Reshaping a nanobody against the nickel chaperone HypA

The surface covered by this nanobody consisted of a helix near the N terminus of its target and a stretch of strand and loop near the C terminus. The target was HypA, a hydrogenase maturation nickel metallochaperone from Pseudaquidulcibacter saccharophilus. All structures and binding effects described here were predicted by computation, not measured.

Target sequence: MSICESVLEHIEAICKRENATKVKKVILEIGCFAGVENDALHFCFDAISNGTTAEGATLEIMDQCGSATCFECSENFETNDRLSLCPKCGSGRIMVNGGDALRIKNLEVV

Starting nanobody: QVQLQESGGGLVQAGGSLRLSCAVSGSIISFYDMDWYRQAPGKQRELVASLDTDGDTNYADSVKGRFTITRDNAKNTVYLQMNSLKPEDTAVYYCHALQEPINPGSKPVHYWGQGTQVTVSS

Computed backbone of the complex, before any changes:
């Protein structure tokens, strides 16, 4: 099952729980490390939503930065590059600890 | 920004009842597994009740039969009905929301409320 099909499946489950008949807008949050190409997701979503409660819905994507912790100075910082350097001390010894999720942030329904 | 706001806490005599509310803004509660936790002074925070997206509930043994977790999707609010309260139930009660991401292997997202004090006098 593609990620696009999984998004639609989650939307339909939410609509059932909310007794919603039409989705007007979908807001996704996509981490920079989630491995999701935004333009491909837009295209696929438009195609597979035809004939569903999400047909014609506006798809909005909110990109999110990753987070990391420096092993040398314990600084916590945001990054969109797993190989970035600590902004405080310049160390390359960092641990990326966030930014890998795709999730539904909000849904506008009728 | 997703925010959880608890209300309904207060002082009550043993044997009494309270209903806590957790209003969610910035998102809709049907996205989340919704939980109540509590923390008494000097103790670790503990799970009290949970309600997953499928509607399945779970309760700590210490509150089974006395507490009920429910939700109202139209009001975007989760409730904890607390009956037959005991002094041991005295704690700060926290609302918690958990969202599993769509992509497998990714970490869930957690949101916490600020808590509401419940004090049960003997």
């Amino acid at each position: 099952m593609s990620i696009c099909e999984s998004v639609l499946e989650h939307i339909e489950a939410i609509c059932k729980r909310e007794n919603a008949t039409k989705v007007k807008k979908v807001i996704l949050e996509i981490g920079c490390f989630a491995g999701v190409e935004n333009d491909a997701l837009h295209f696929c979503f438009d195609a597979i939503s035809n004939g569903t409660t999400a047909e014609g819905a506006t798809l909005e994507i909110m990109d999110q930065c990753g987070s990391a912790t420096c092993f040398e100075c314990s600084e916590n910082f945001e990054t969109n590059d797993r190989l970035s350097l600590c902004p405080k001390c310049g160390s390359g010894r960092i641990m990326v600890n966030g930014g890998d999720a795709l999730r539904i942030k909000n849904l506008e329904v009728v | 920004q997703v925010q959880l706001q608890e209300s309904g806490g207060g002082l009550v005599q043993a044997g009494g009842s309270l209903r806590l509310s957790c209003a969610v803004s910035g998102s809709i509660i049907s996205f989340y597994d919704m939980d109540w936790y509590r923390q008494a002074p000097g103790k670790q925070r503990e799970l009290v009740a949970s309600l997953d997206t499928d509607g399945d509930t779970n309760y700590a043994d210490s509150v089974k039969g006395r507490f009920t977790i429910t939700r109202d999707n139209a009001k975007n609010t989760v409730y904890l009905q607390m009956n037959s309260l005991k002094p041991e139930d005295t704690a700060v009660y926290y609302c918690h929301a958990l969202q599993e991401p769509i992509n497998p292997g990714s970490k869930p997202v957690h949101y916490w409320g600020q808590g509401t004090q419940v004090t049960v006098s003997s």

Residues are numbered sequentially along each chain, not by an antibody scheme, and belong to the binder unless assigned to the target. Each design was made from, and compared with, the best so far, called the template.

The first design combined I28->F and F31->M in CDR1 with I102->K in CDR3. I28 had rested on target E18, F31 on target I14 and I104 through L107, and I102 on target S6, V7, H10 and L102 through I104. The variant showed a large loss of predicted affinity and was discarded. No reliable complex emerged. Placing lysine's charge in a largely nonpolar site was a plausible cause, though not an isolated one.

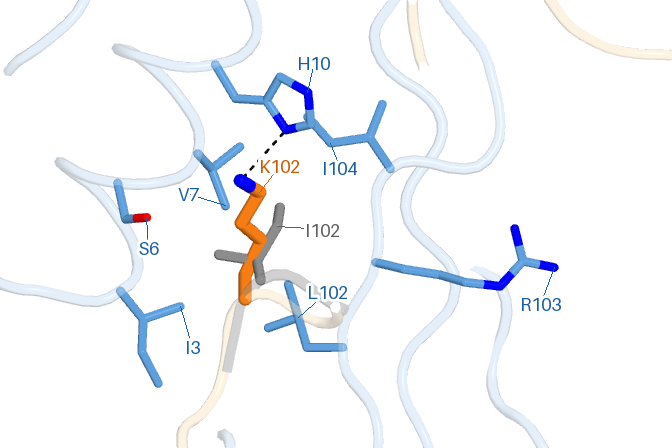
I102->K beside target V7, H10, L102 and I104, with the old side chain gray, the new one orange and target residues blue. The close-ups each come from a single predicted structure, whose polar contacts are dashed; the text goes by what most predictions agree on, which may be fewer bonds.

Next came T53->S in CDR2 with P104->G and K107->P in CDR3. T53 had grazed target R17, P104 had no lasting contact, and K107 had brushed target N97, D100 and A101. Applied to the template, these substitutions favored predicted binding, and all were kept. The new residues made little contact, but the S106 backbone now hydrogen-bonded to target G99 and D100. Relocating a proline may have reshaped the loop.

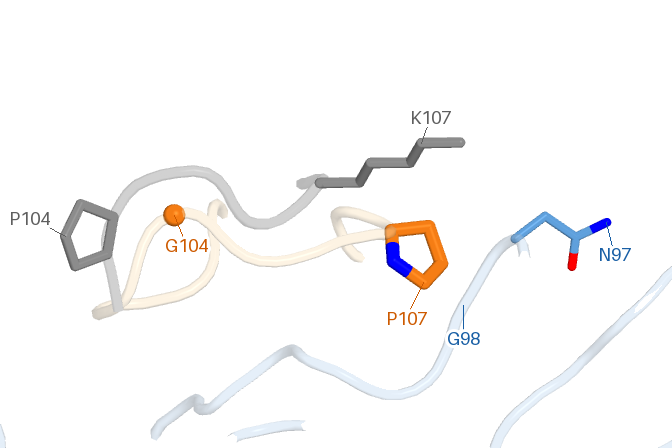
K107->P and P104->G near target N97 and G98.

S53->T was then paired with N103->V. S53 had skimmed target R17, while N103 in CDR3 had hydrogen-bonded to the backbone of target D100 and L102. This binder was predicted to engage the target far less tightly than the template. It had no dependable pose. Since the starting design had accommodated T53, suspicion fell on valine, whose side chain cannot form hydrogen bonds.

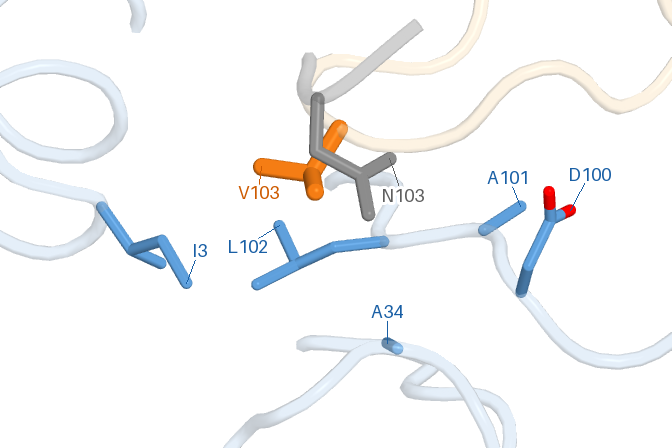
N103->V beside target D100, A101 and L102.

D52->T in CDR2 and E100->I in CDR3 replaced two acidic residues, neither in steady contact with the target. Tighter binding was computed, and this became the template. Neither replacement made steady contact either, but D54 gained a salt bridge to target R17. Removing nearby negative charge may have helped D54 settle there.

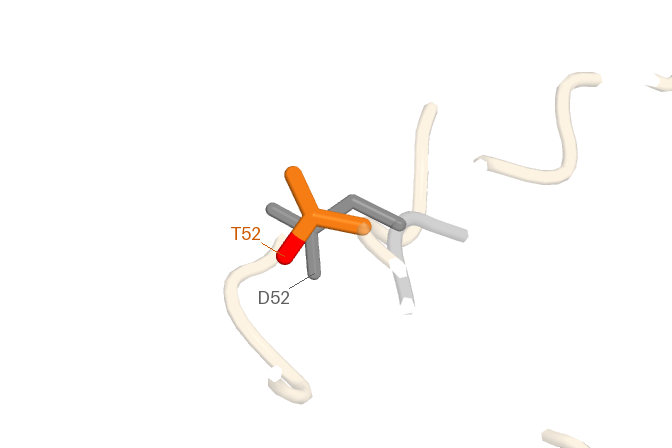
D52->T, with no target residue near enough to draw.

Another design carried F31->L, P101->I and P107->K. F31 had lain against target I14, I104, N106 and L107, P101 against target A101, and P107 lightly against target G98, G99 and A101. The prediction was unfavorable, and the template stood. L31 no longer reached target L107, I101 shifted to target R103, and Q99 and N103 lost hydrogen bonds to target R103 and D100, respectively. Removing two prolines may have loosened CDR3.

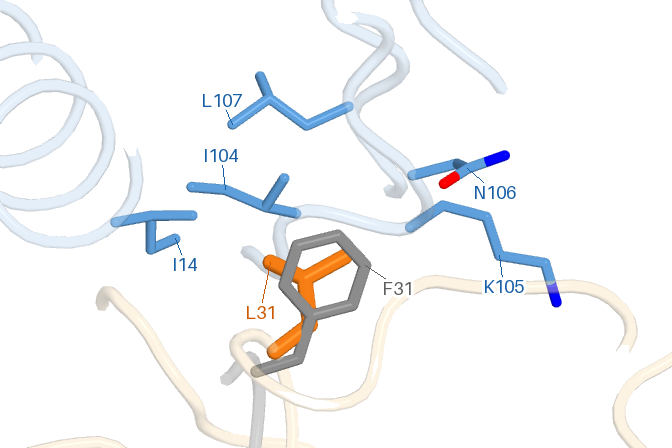
F31->L among target I14, I104, N106 and L107.

S30->I in CDR1 accompanied S106->Y in CDR3. S30 had hydrogen-bonded to target R17 through its backbone and to target E18 through its side chain, while the S106 backbone had bonded to target G99 and D100. Predicted affinity fell steeply, so both were dropped. Y106 preserved its backbone bonds, whereas I30 traded its hydrogen bonds for packing on target I14 and E18, making position 30 the likelier cause.

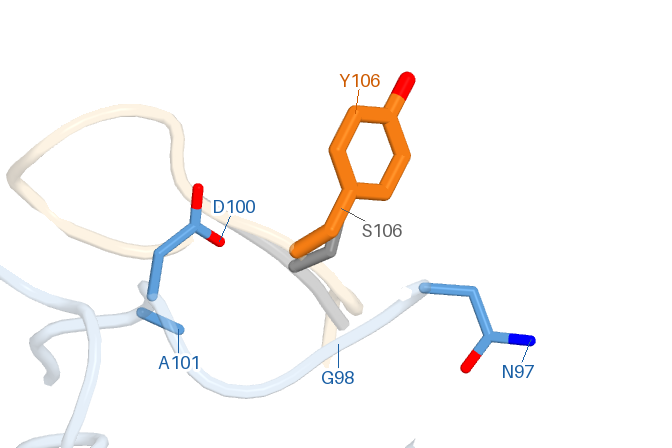
S106->Y near target G98, D100 and A101.

P101->T alone replaced the proline resting on target A101. On this template, it strongly disfavored predicted binding and was rejected. Threonine still packed on target A101, but the hydrogen bond from Q99 to target R103 disappeared again. Proline's ring restricts the backbone, so it probably served to hold CDR3 in shape.

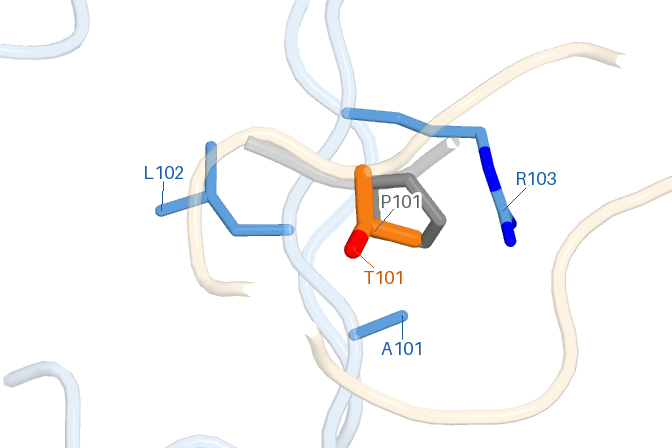
P101->T beside target A101, L102 and R103.

S106->V changed the serine whose backbone bonded to target G99 and D100. The resulting binder was expected to hold the target less tightly, and was set aside. Valine packed on target D100 and A101 but lost both hydrogen bonds, which new contacts from S53 and Y111 did not offset. Branching next to the backbone may have disturbed this turn.

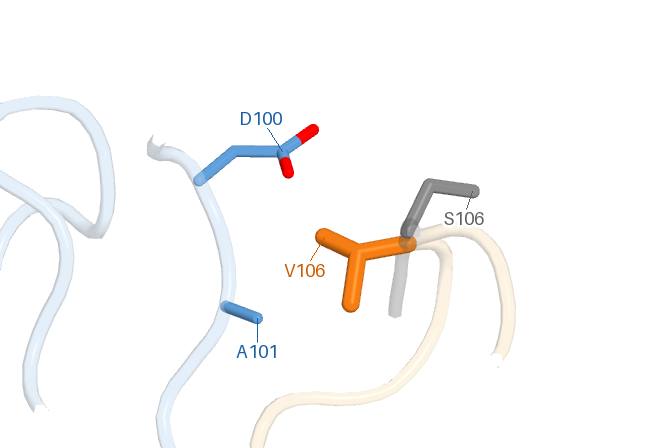
S106->V near target D100 and A101, with the old binder laid onto the new pose.

P101->V and P107->L replaced the proline packed on target A101 and the one grazing target G98, G99 and A101. Much weaker binding was computed, leaving the template unchanged. The binder could not be placed with confidence. This fitted a structural role for P101, although P107->L may have contributed.

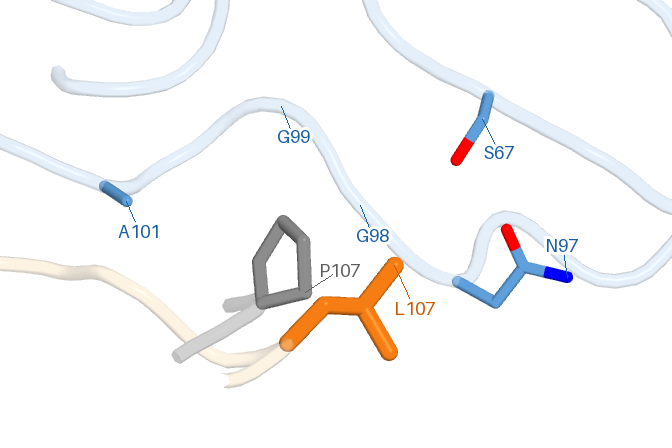
P107->L near target G98, G99 and A101, with the variant laid onto the earlier pose.

S30->E altered the serine hydrogen-bonded to target R17 and E18. Its predicted effect was strongly unfavorable, and serine stayed. No convincing pose was found. Glutamate might have paired with the arginine, but its extra length and repulsion from target E18 presumably prevailed.

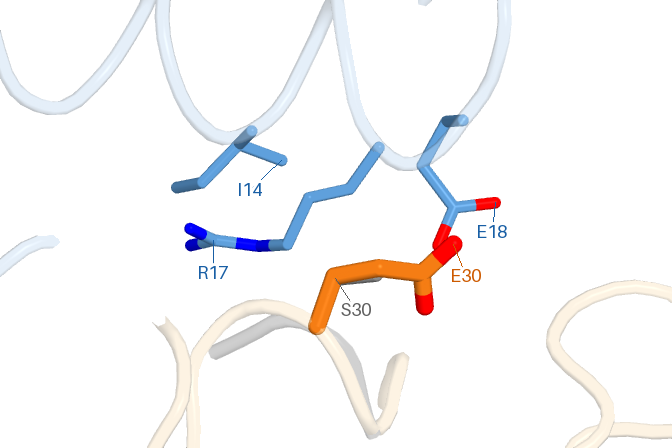
S30->E near target I14, R17 and E18, with the variant laid onto the earlier pose.

Q99->R and N103->Y were made together in CDR3. Q99 had hydrogen-bonded to target R103 and the backbone of target I104, and N103 to the backbone of target D100 and L102. The variant suffered a large loss of predicted affinity and was abandoned. R99 kept the bond to target I104 but left target R103, perhaps repelled by like charge. Y103 reached target A34 and bonded to target L102 through its backbone, but lacked asparagine's side-chain bonds.

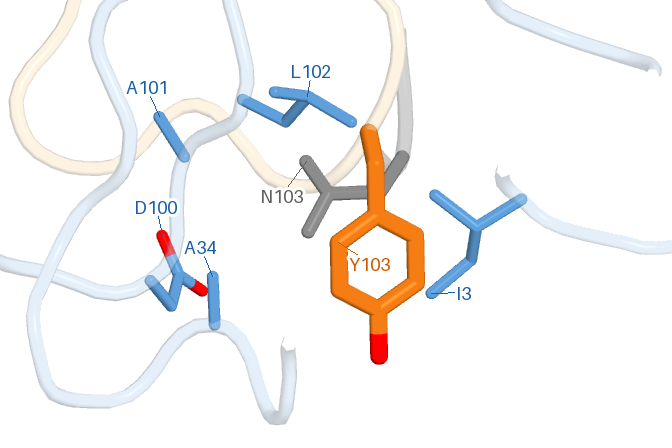
N103->Y among target A34, D100, A101 and L102.

F31->M was tested alone, replacing the ring that lay on target I14, I104, N106 and L107. It favored predicted binding and entered the template. Methionine packed only on target I14 and I104, while I28 gained contact with target L107. A flexible chain may have fitted this patch better than a ring or branched leucine. The result also suggested that methionine had not caused the first design's loss.

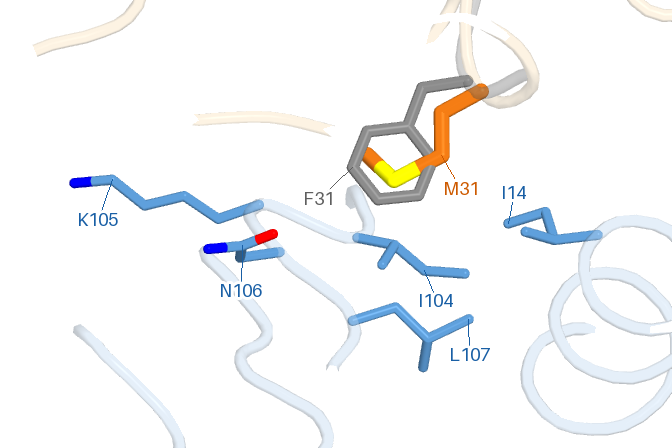
F31->M among target I14, I104, N106 and L107.

S53->G was combined with V109->L in CDR3. The S53 backbone had by now bonded to target R17, and V109 had packed on target R103. This binder was predicted to engage the target less tightly, so neither was retained. Both contacts survived, but Q99 lost its hydrogen bond to target R103 and I28 left target L107. The larger leucine may have displaced the arginine.

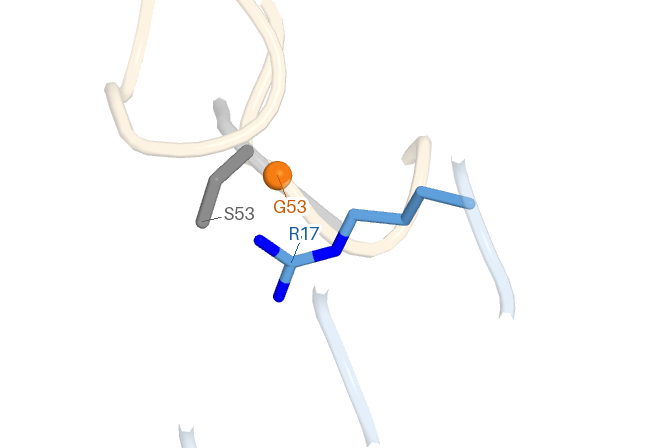
S53->G beside target R17.

I102->V and Y111->F trimmed two CDR3 side chains. I102 had packed on target S6, V7, H10, L102 and I104, while Y111 had only brushed target R103. Computed binding was essentially unaltered, and the template was kept. Valine lost target I104 but retained the other packing and the backbone bond to target L102, and F111 made no steady contact. The lost methyl and hydroxyl apparently mattered little.

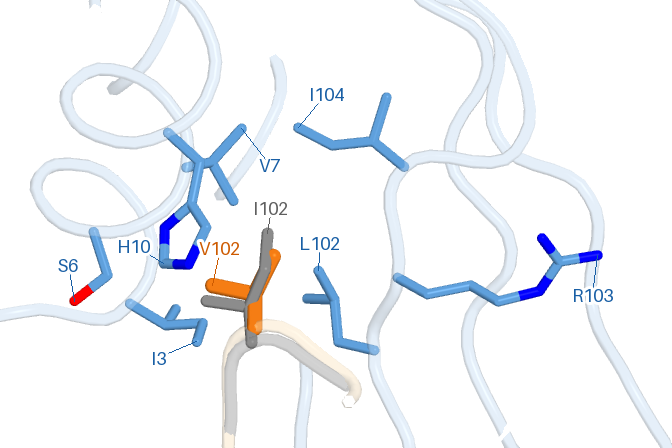
I102->V among target S6, V7, H10, L102 and I104.

S30->Y replaced the serine bonded to target R17 and E18. The predicted effect was strongly unfavorable, and the substitution was discarded. Tyrosine packed on target I14 and E18 and kept the backbone bond to target R17, but lost the bond to target E18. Framework N73 also lost its bond to target R17, suggesting that bulk here pushed neighbors out of place.

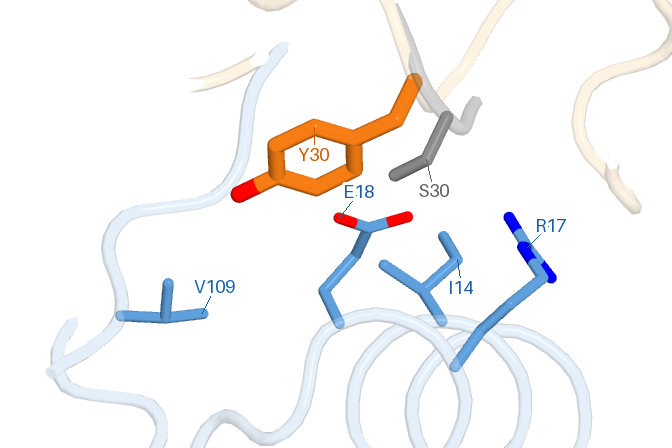
S30->Y beside target I14, R17 and E18.

Q99->W, N103->D and S106->H changed residues that had hydrogen-bonded, respectively, to target R103 and I104, target D100 and L102, and target G99 and D100. Predicted affinity dropped sharply, and none was kept. No credible complex was obtained. Tryptophan's bulk or aspartate's inability to donate side-chain hydrogen bonds could have been responsible, but the effects were not separated.

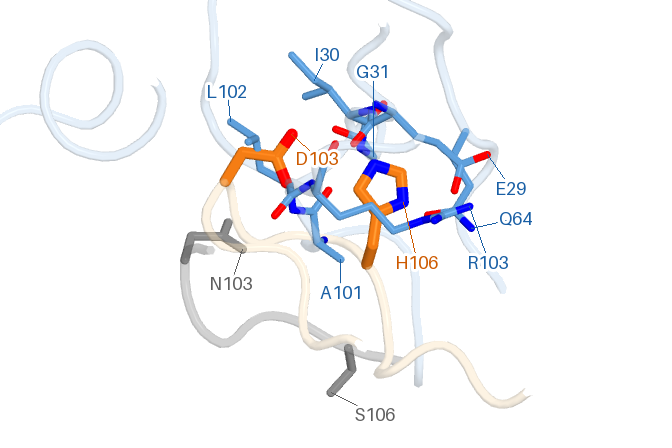
N103->D and S106->H near target A101, L102 and R103, with the variant laid onto the earlier pose.

The best design carried F31->M, D52->T, T53->S, E100->I, P104->G and K107->P. It had a confidently modeled interface and was predicted to bind far better than the starting nanobody.

Final nanobody: QVQLQESGGGLVQAGGSLRLSCAVSGSIISMYDMDWYRQAPGKQRELVASLTSDGDTNYADSVKGRFTITRDNAKNTVYLQMNSLKPEDTAVYYCHALQIPINGGSPPVHYWGQGTQVTVSS

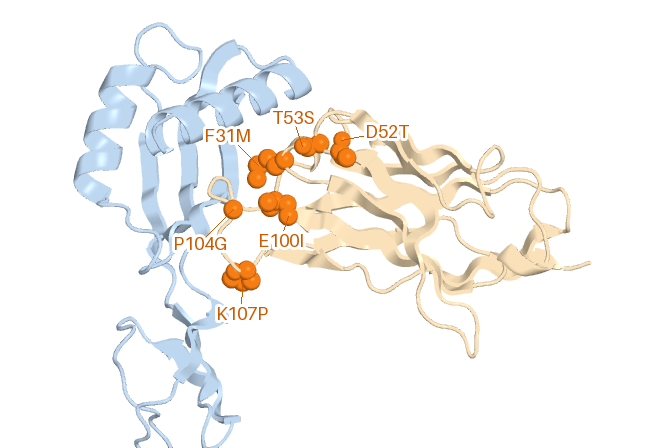
The final complex, with the target pale blue, the binder pale orange and side chains differing from the start as orange spheres.

Along the target's helix, the predictions favored a small hydrogen-bonding serine at binder position 30 facing target R17 and E18, flexible nonpolar methionine at 31 on target I14 and I104, and D54 paired with target R17. In CDR3 they favored isoleucine or valine at 102 against target V7, H10 and L102, the amides of Q99 and N103 for hydrogen bonding, proline at 101, and serine over valine at 106. Glycine at 104, proline at 107 and neutral residues at 52 and 100 were favored, though only within combinations. The predictions argued against bulk or negative charge at 30 and against removing P101, and, less conclusively, against lysine at 102 or replacing either amide.